# Nanobody substitutions against a Corynebacterium NAD(+) diphosphatase

The target is the NAD(+) diphosphatase of Corynebacterium argentoratense.

Target sequence: MDADPQETYPRIDPAIIVAVRNKDTLLMARNAQRPGFFSLIAGYVSVEETIEDTVARELMEETGLRCHNVQYWGSQPWRNNTLMLGFFADSDGVVVGEPDGELEEIRWMTRHDIEALGKEQLPNPASIARRMINEWIHDQPRRP

Starting nanobody, numbered sequentially rather than by an antibody scheme: EVQLVESGGGLVQAGGSLRLSCVASGITGDLDEVAWYRQPPGNERDWVATIIVLNPYYADSVKGRFTVSRDNAKNTLYLQMNSLEPEDTATYYCWDDDRGIWGQGTLVTVSS

This is the structural model for those sequences.
Amino acid sequence: MDADPQETYPRIDPAIIVAVRNKDTLLMARNAQRPGFFSLIAGYVSVEETIEDTVARELMEETGLRCHNVQYWGSQPWRNNTLMLGFFADSDGVVVGEPDGELEEIRWMTRHDIEALGKEQLPNPASIARRMINEWIHDQPRRP
Amino acid sequence: EVQLVESGGGLVQAGGSLRLSCVASGITGDLDEVAWYRQPPGNERDWVATIIVLNPYYADSVKGRFTVSRDNAKNTLYLQMNSLEPEDTATYYCWDDDRGIWGQGTLVTVSS
């Protein structure tokens, strides 16, 4: 029968997570609630917002940075019916806005800086955040 | 106060099996991103397995032999270890990735 009256569609909350590059560095962020733990910028998609606009908005709100070359990377189901949508982007590193205070620290890290972090300072190896970080680490940087 | 307590470790012969448990107390909500790590004697902690919501992930060295699972009604994470090898000898730790908390560890010794 068309339109099964008991059929429902699961509610899936889209959220972005973005790896932002500047030259040979990656933007790493620390939430105040987890001292010493670094990850990528993430946030939920807002009402009537595209996922690409979400990337730019969340980055501006949390760091005051602009971005360009926003490119979808992949996705991962997350807790609480969230779908994490992963992006790479570039930034010139110029802070032009006021951060909203969600993050305790942001840091542009080289591959060496990230490799020096302890296991508990980075996302779990299975997470989309860690897989994106690892992909960037193992991508060969262009010579200046 | 959130605590993770591992149990189920012990001495087992190569080829044997063990099931580890990690019970979480003092938490609210589910154990949605939790992992097992292990620290071989004299070495650093190594990742073993993670479960994210419904999806398990494994280090290459344990794929096909170990199974991670959880029971959110009991706030418990499990690691079923089959076909154990002497190289699996380690202290096994539970890790709650969202809360940044380690358990105390349970020793697994695999004799040849």
């Amino acid at each position: 029968m068309d339109a099964d009256p008991q059929e429902t569609y699961p509610r899936i909350d889209p959220a972005i997570i973005v790896a932002v590059r500047n030259k040979d560095t990656l933007l790493m962020a620390r939430n105040a609630q987890r001292p010493g733990f670094f990850s990528l910028i993430a946030g939920y998609v807002s009402v009537e917002e595209t996922i690409e606009d979400t990337v730019a908005r969340e980055l501006m709100e949390e760091t005051g940075l602009r971005c360009h070359n926003v490119q979808y990377w992949g996705s991962q189901p997350w807790r609480n019916n969230t779908l994490m949508l992963g992006f790479f982007a570039d930034s010139d590193g110029v802070v032009v806005g006021e951060p909203d205070g969600e993050l305790e620290e942001i840091r542009w890290m080289t591959r060496h800086d990230i490799e020096a972090l302890g296991k508990e300072q980075l996302p779990n190896p299975a997470s989309i955040a860690r897989r994106m970080i690892n992909e960037w680490i193992h991508d060969q940087p262009r010579r200046p | 106060e959130v605590q993770l307590v591992e149990s189920g470790g012990g001495l087992v012969q190569a080829g044997g099996s063990l099931r580890l448990s990690c019970v979480a107390s003092g938490i609210t909500g589910d154990l949605d991103e939790v992992a097992w790590y292990r620290q071989p004697p004299g070495n650093e902690r190594d990742w073993v397995a993670t479960i994210i919501v419904l999806n398990p992930y494994y280090a290459d060295s344990v794929k096909g032999r170990f199974t991670v699972s959880r029971d959110n009604a009991k706030n418990t994470l499990y690691l079923q270890m089959n076909s154990l090898e002497p190289e699996d000898t380690a202290t096994y730790y539970c890790w709650d990735d969202d809360r940044g908390i380690w358990g105390q560890g349970t020793l697994v010794t695999v004799s040849s």

All structures and binding effects described here come from computation, not from experiment.

## Variant 1: E33Y and Y57L

With E33Y in CDR1 and Y57L in CDR2, the modelled interface deteriorates. In the starting design, our first template, Glu33 lies against target Trp78 and forms a salt bridge with target Arg79, while Tyr57 hydrogen-bonds to target Gln76 and rests on target Ala126. The variant cannot be placed reliably. Losing the charge or the hydroxyl could be responsible.

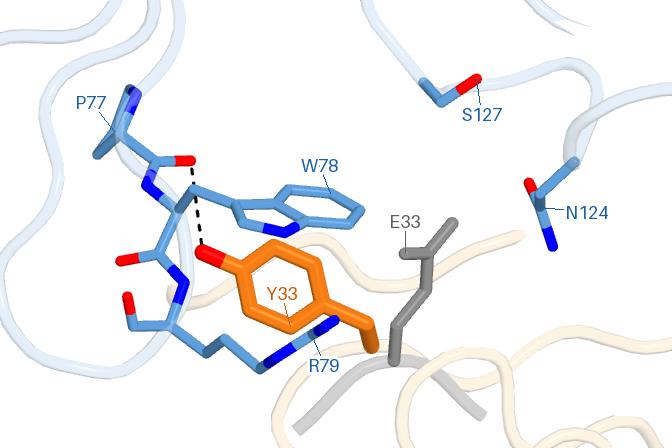
E33Y near target Trp78, Arg79 and Asn124, with the old side chain gray, the new one orange and target residues blue. Each close-up shows one of several predicted models, with close polar atoms joined by dashes; the description keeps to bonds found in a majority of the models.

## Variant 2: D32R and D97I

The pairing of D32R in CDR1 with D97I in CDR3 underperforms in silico. Template Asp32 sits against target Arg79, and Asp97 touches target Asn124 while its backbone hydrogen-bonds to target Arg34. Again the binding mode is uncertain. Plausibly, the new arginine repels Arg79, or isoleucine suits its polar surroundings poorly.

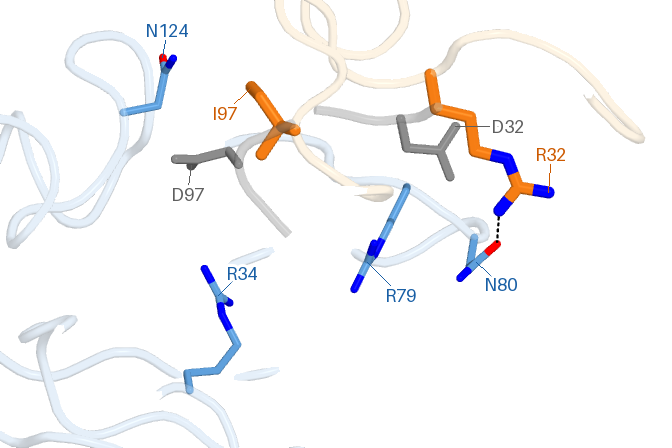
D32R and D97I with target Arg34, Arg79, Asn80 and Asn124.

## Variant 3: N55D, D98T and R99Y

Combining N55D in CDR2 with D98T and R99Y in CDR3 leaves the modelled interface about level with the template. Thr98 still touches target Arg79 but lacks the aspartate's salt bridge, and binder Val53 loses contact with that arginine. Asp55 gives up a faint approach to target Pro77, and neither side chain at 99 engages the target consistently. The salt bridge seems dispensable here, unless another change compensates.

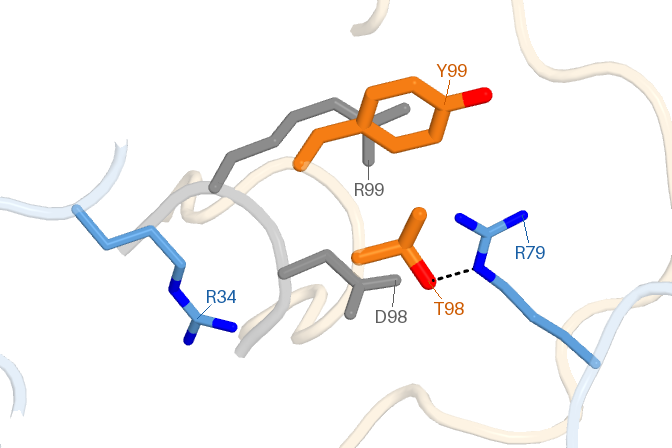
D98T and R99Y with target Arg34 and Arg79.

## Variant 4: V53P and N55R

The CDR2 substitutions V53P and N55R improve the modelled interface greatly. Where Val53 touched target Arg79, Pro53 lies against Pro77 and Trp78 of the same strand. Arg55 makes firm contact with target Pro77, which asparagine only grazed. Proline offers a compact nonpolar surface to those rings and may stiffen the loop, though the credit belongs to the pair. This becomes the template.

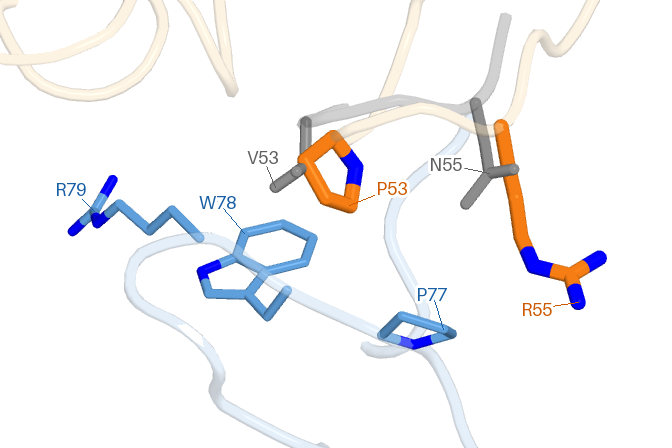
V53P and N55R beside target Pro77, Trp78 and Arg79.

## Variant 5: I52L and D97E

A nanobody carrying I52L in CDR2 and D97E is expected to be a weaker binder. Leu52 meets target Trp78 and Ala126, as isoleucine did. The longer Glu97 reaches target Phe37 and Pro123 and keeps a hydrogen bond to the backbone of target Asn124, but the bond to target Arg34 disappears. Binder Arg55 also leaves target Pro77. These losses may outweigh the added reach.

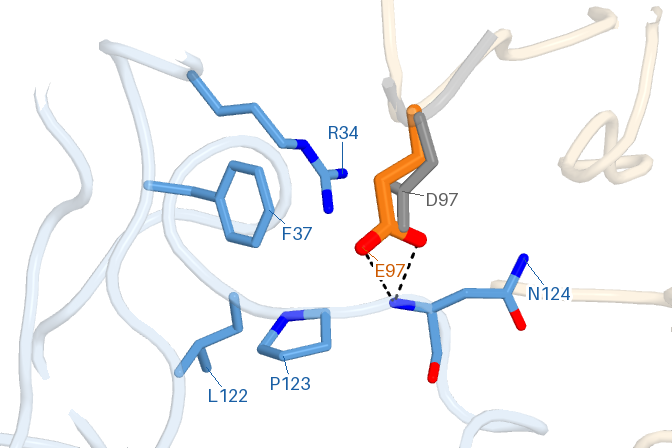
D97E among target Arg34, Phe37, Pro123 and Asn124.

## Variant 6: R55V and D97T

R55V with D97T underperforms badly in silico. Val55 fails to hold arginine's contact with target Pro77. Thr97 retains the backbone bond to target Arg34 and touches target Phe37, but lets go of target Asn124 altogether. Valine seems too short for its site, and threonine lacks the carboxylate that probably accepted the hydrogen bond from the Asn124 backbone.

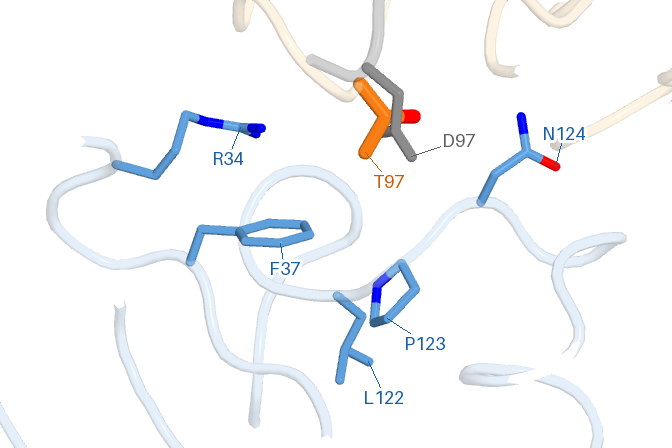
D97T with target Arg34, Phe37, Pro123 and Asn124.

## Variant 7: Y57L and W95Y

When Y57L is joined by W95Y in CDR3, the modelled interface deteriorates sharply. The template uses Tyr57 against target Gln76 and Ala126, and Trp95 against target Glu120, whereas the variant has no dependable placement. Both variants containing Leu57 end this way, which casts suspicion on it, although it never appears alone.

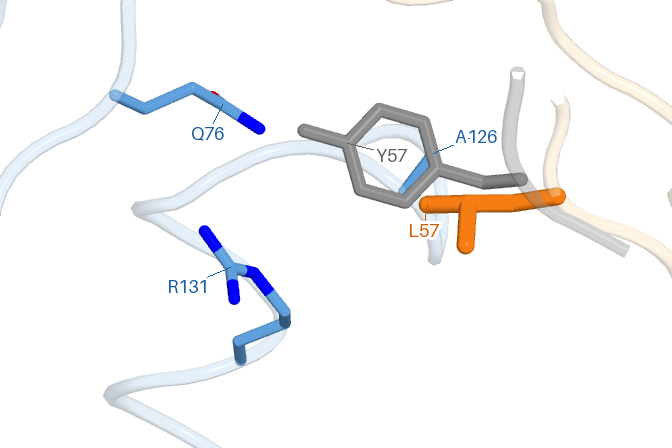
Y57L near target Gln76, Ala126 and Arg131.

## Variant 8: E33N and P53I

Together, E33N and P53I are expected to give a weaker binder. Asn33 stays against target Trp78 but loses glutamate's hydrogen bond to it and the salt bridge with target Arg79. Ile53 keeps Trp78 but not target Pro77. Binder Arg55 also leaves Pro77 and Trp95 leaves target Glu120, while Asp98 settles against Arg79. The double loss at Pro77 suggests that proline was holding CDR2 in place.

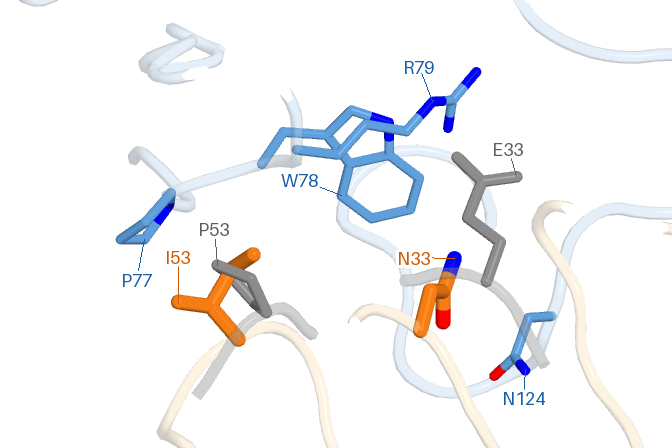
E33N and P53I with target Pro77, Trp78, Arg79 and Asn124.

## Variant 9: E33N and D97E

E33N combined with D97E outperforms the template in silico. Asn33 again gives up the salt bridge but, still against target Trp78, now hydrogen-bonds to target Asn124. Glu97 bonds to both the backbone and side chain of Asn124, reaches target Phe37 and Pro123, and preserves the bond to target Arg34. Binder Thr50 loses some contact with Asn124.

Each substitution previously underperformed with a different partner, so the gain may depend on their converging on Asn124. Both are carried forward.

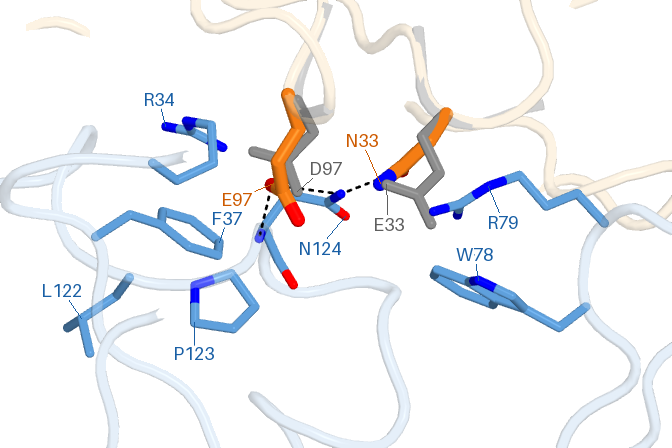
D97E and E33N with target Arg34, Phe37, Trp78, Pro123 and Asn124.

## Variant 10: I52L, Y57E and R99N

The modelled interface improves with I52L, Y57E and R99N. Leu52 sits more loosely than isoleucine, only brushing target Gln76, Trp78 and Ala126. Glu57 keeps Ala126 but drops tyrosine's bond to Gln76. Asn99 skims target Gln33, Arg34 and Arg79, where arginine had no lasting partner.

Elsewhere, the backbone of binder Asp32 bonds to Arg79, framework Tyr37 meets target Asn124, and framework Glu44 trades its salt bridge with target Lys119 for simple contact. Binder Trp47 and Trp95 leave target Ala126 and Glu120, respectively. These mixed contacts do not clearly explain the gain, though a more negative binder may suit the target's nearby arginines. This is the new template.

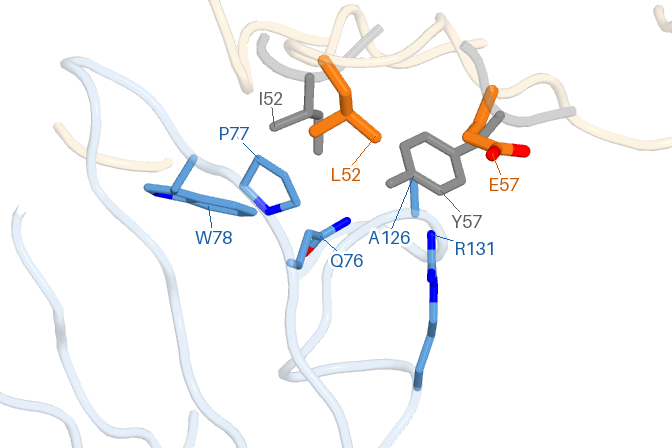
I52L and Y57E with target Gln76, Trp78, Ala126 and Arg131.

## Variant 11: L31V and P53A

L31V in CDR1 plus P53A is expected to make a much weaker binder. Val31 loses leucine's marginal touch on target Arg79, and Ala53 reaches target Pro77 but not Trp78. Framework Tyr37 and Glu44 lose their partners, despite new contacts from binder Leu52 to Trp78 and from Asp98 to target Arg34. Like isoleucine, alanine covers only part of proline's footprint, a likely contributor to the decline.

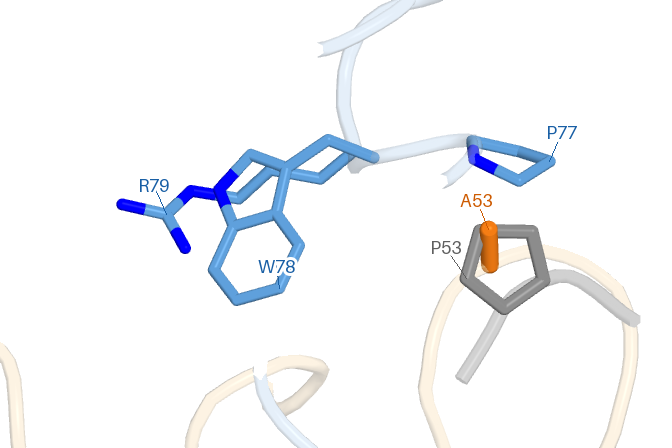
P53A beside target Pro77, Trp78 and Arg79.

## Variant 12: L31F and L52V

With L31F and L52V, the variant underperforms by a wide margin in silico. Phe31 finds no lasting partner, while Val52 contacts target Trp78 more firmly than leucine did. Binder Asp32 swaps its backbone bond to target Arg79 for a salt bridge, and Trp47 and Trp95 regain their contacts. However, binder Asn33 and Tyr37 both release target Asn124, which may be the greater cost. Both replacements of Leu31 accompany large declines, so it might help shape CDR1.

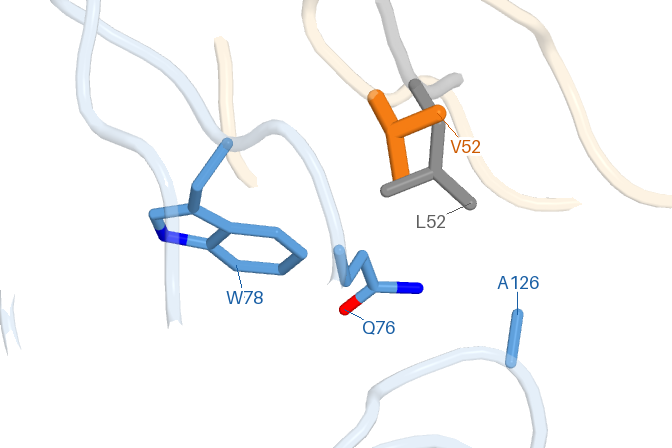
L52V with target Gln76, Trp78 and Ala126.

## Variant 13: G29S, L54G and P56I

Introducing G29S in CDR1 with L54G and P56I in CDR2 yields what is expected to be a stronger binder. Ser29 hydrogen-bonds to target Asn80, which glycine only approached. Gly54 gives up leucine's contact with target Pro77, and position 56 stays clear of the target.

CDR2 nevertheless seems to resettle. Leu52 closes on target Trp78, and Arg55 bonds to the backbone of target Ala126, at the price of nearing the like charge of target Arg131. Framework Asp46 loses a contact with target Lys119. The new hydroxyl and a more pliable loop could both contribute, and all three substitutions enter the template.

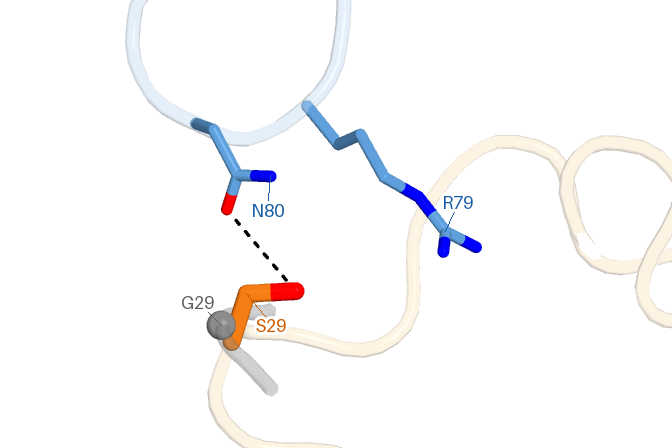
G29S near target Arg79 and Asn80.

## Variant 14: R55G and D98N

R55G and D98N cause the modelled interface to deteriorate. Gly55 escapes target Arg131 but forfeits the bond to target Ala126. Asn98 still hydrogen-bonds to target Trp78 and touches target Arg79, but cannot form the salt bridge. Binder Asn33 switches from target Asn124 to the Arg79 backbone, Ile27 meets Arg79, and Leu52 leaves Trp78. Since losing the charge at 98 was tolerated in variant 3, Arg55 may matter more, though the template has since changed.

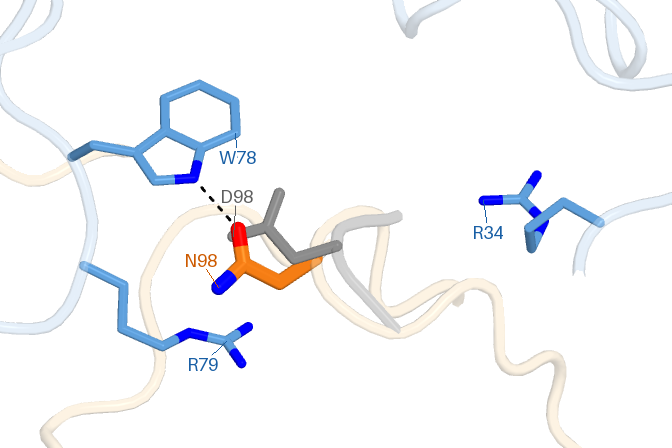
D98N with target Arg34, Trp78 and Arg79.

## Variant 15: T50R, R55T and D96N

The set of T50R and R55T in CDR2 and D96N in CDR3 is expected to bind far more weakly. Template Thr50 fits against target Asn124 and Ala126, hydrogen-bonding to the former. Arg55 bonds to Ala126, and Asp96 pairs with target Arg79. No trustworthy arrangement emerges for the variant. Arginine may be too bulky at 50, but the other substitutions also remove polar partners.

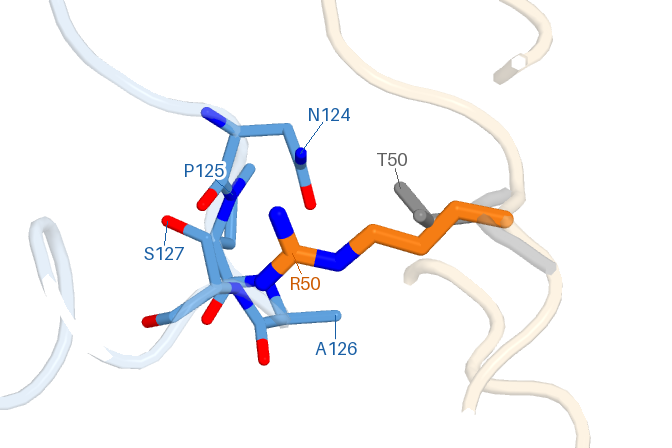
T50R, laid onto the template's pose, with target Asn124, Pro125, Ala126 and Ser127.

## Variant 16: N33Y and G100L

After N33Y and the CDR3 substitution G100L, the modelled interface deteriorates markedly. Tyr33 keeps target Trp78, touches target Ser127 and bonds to target Gln76, but abandons Asn124. Leu100 lies against target Arg34 and Phe37, where glycine made only glancing contact with Gln33 and Arg34. Meanwhile, binder Glu44, Leu52 and Arg55 lose their hold on target Lys119, Trp78 and Ala126, respectively. The added bulk may displace established contacts.

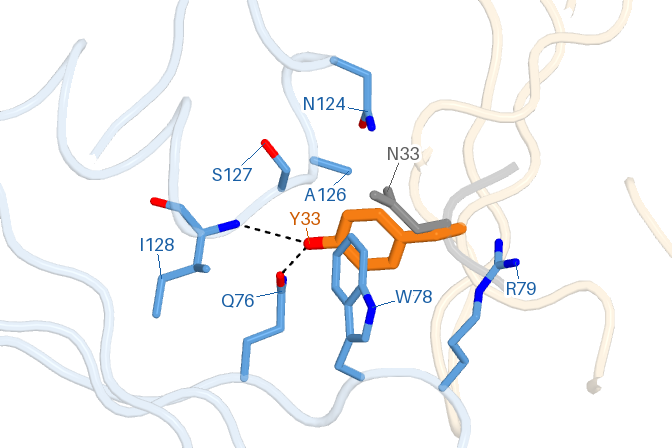
N33Y among target Gln76, Trp78, Asn124 and Ser127.

## Variant 17: S29G, E57Y and E97D

Restoring the starting residues through S29G, E57Y and E97D underperforms in silico. Gly29 loses the bond to target Asn80. Tyr57 keeps target Ala126 but lacks the salt bridge that Glu57 makes with target Arg131 in this template. Asp97 retains only a hydrogen bond to target Asn124, losing target Arg34, Phe37 and Pro123. Binder Arg55 leaves Ala126 and Arg131, while Leu52 gains target Gln76. The result supports the three template residues as a group.

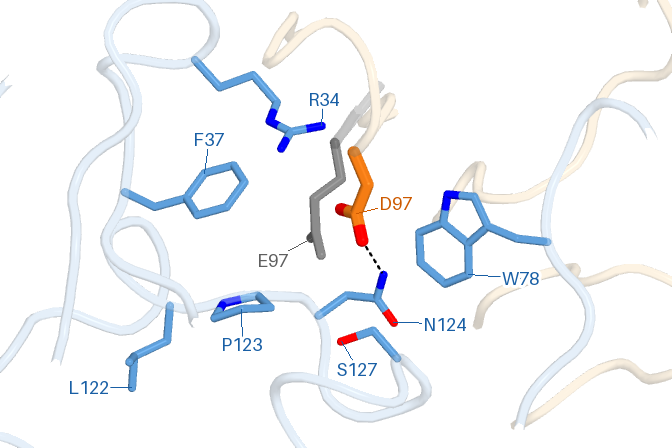
E97D with target Arg34, Phe37, Pro123 and Asn124.

## The resulting nanobody

Variant 13 is the best overall, with a confidently modelled interface, and is expected to be a much stronger binder than the start. It carries G29S, E33N, I52L, V53P, L54G, N55R, P56I, Y57E, D97E and R99N.

Final sequence: EVQLVESGGGLVQAGGSLRLSCVASGITSDLDNVAWYRQPPGNERDWVATILPGRIEYADSVKGRFTVSRDNAKNTLYLQMNSLEPEDTATYYCWDEDNGIWGQGTLVTVSS

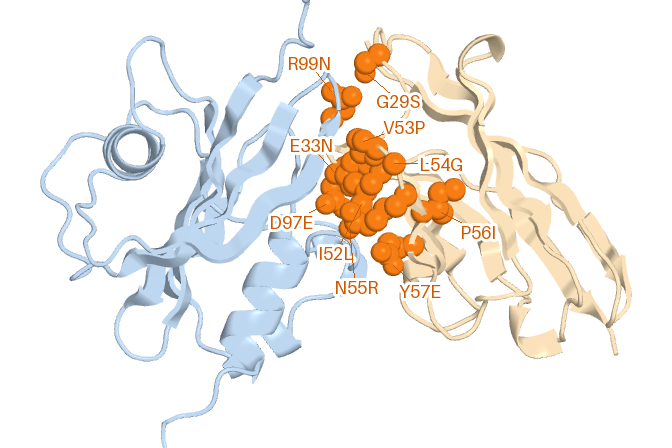
The final complex, with the target pale blue, the binder pale orange and side chains that differ from the start as orange spheres.

## What this target wants

The predictions favor a binder that grips both the target's Pro77–Arg79 strand and its Pro123–Ala126 loop. On the strand, they favor binder Pro53 against Pro77 and Trp78, an aliphatic residue at 52, and acidic Asp96 and Asp98 around Arg79, with Ser29 reaching the adjacent Asn80.

On the loop, they favor hydrogen-bonding side chains around target Asn124: compact Asn33 and Thr50, and a glutamate at 97 long enough to reach target Phe37 and Pro123. Binder Arg55 and Glu57 flank target Ala126, with the glutamate perhaps offsetting the repulsion between Arg55 and target Arg131. Framework Arg45 and Asp46 add salt bridges to target Glu120 and Lys119, although these positions go untested.

The predictions disfavor variants with tyrosine at 33, arginine at 32 or 50, leucine at 57, β-branched residues at 97, or replacements for Leu31, Pro53 or Arg55. Because every substitution comes with others, these preferences are inferences and may depend on the neighbouring residues.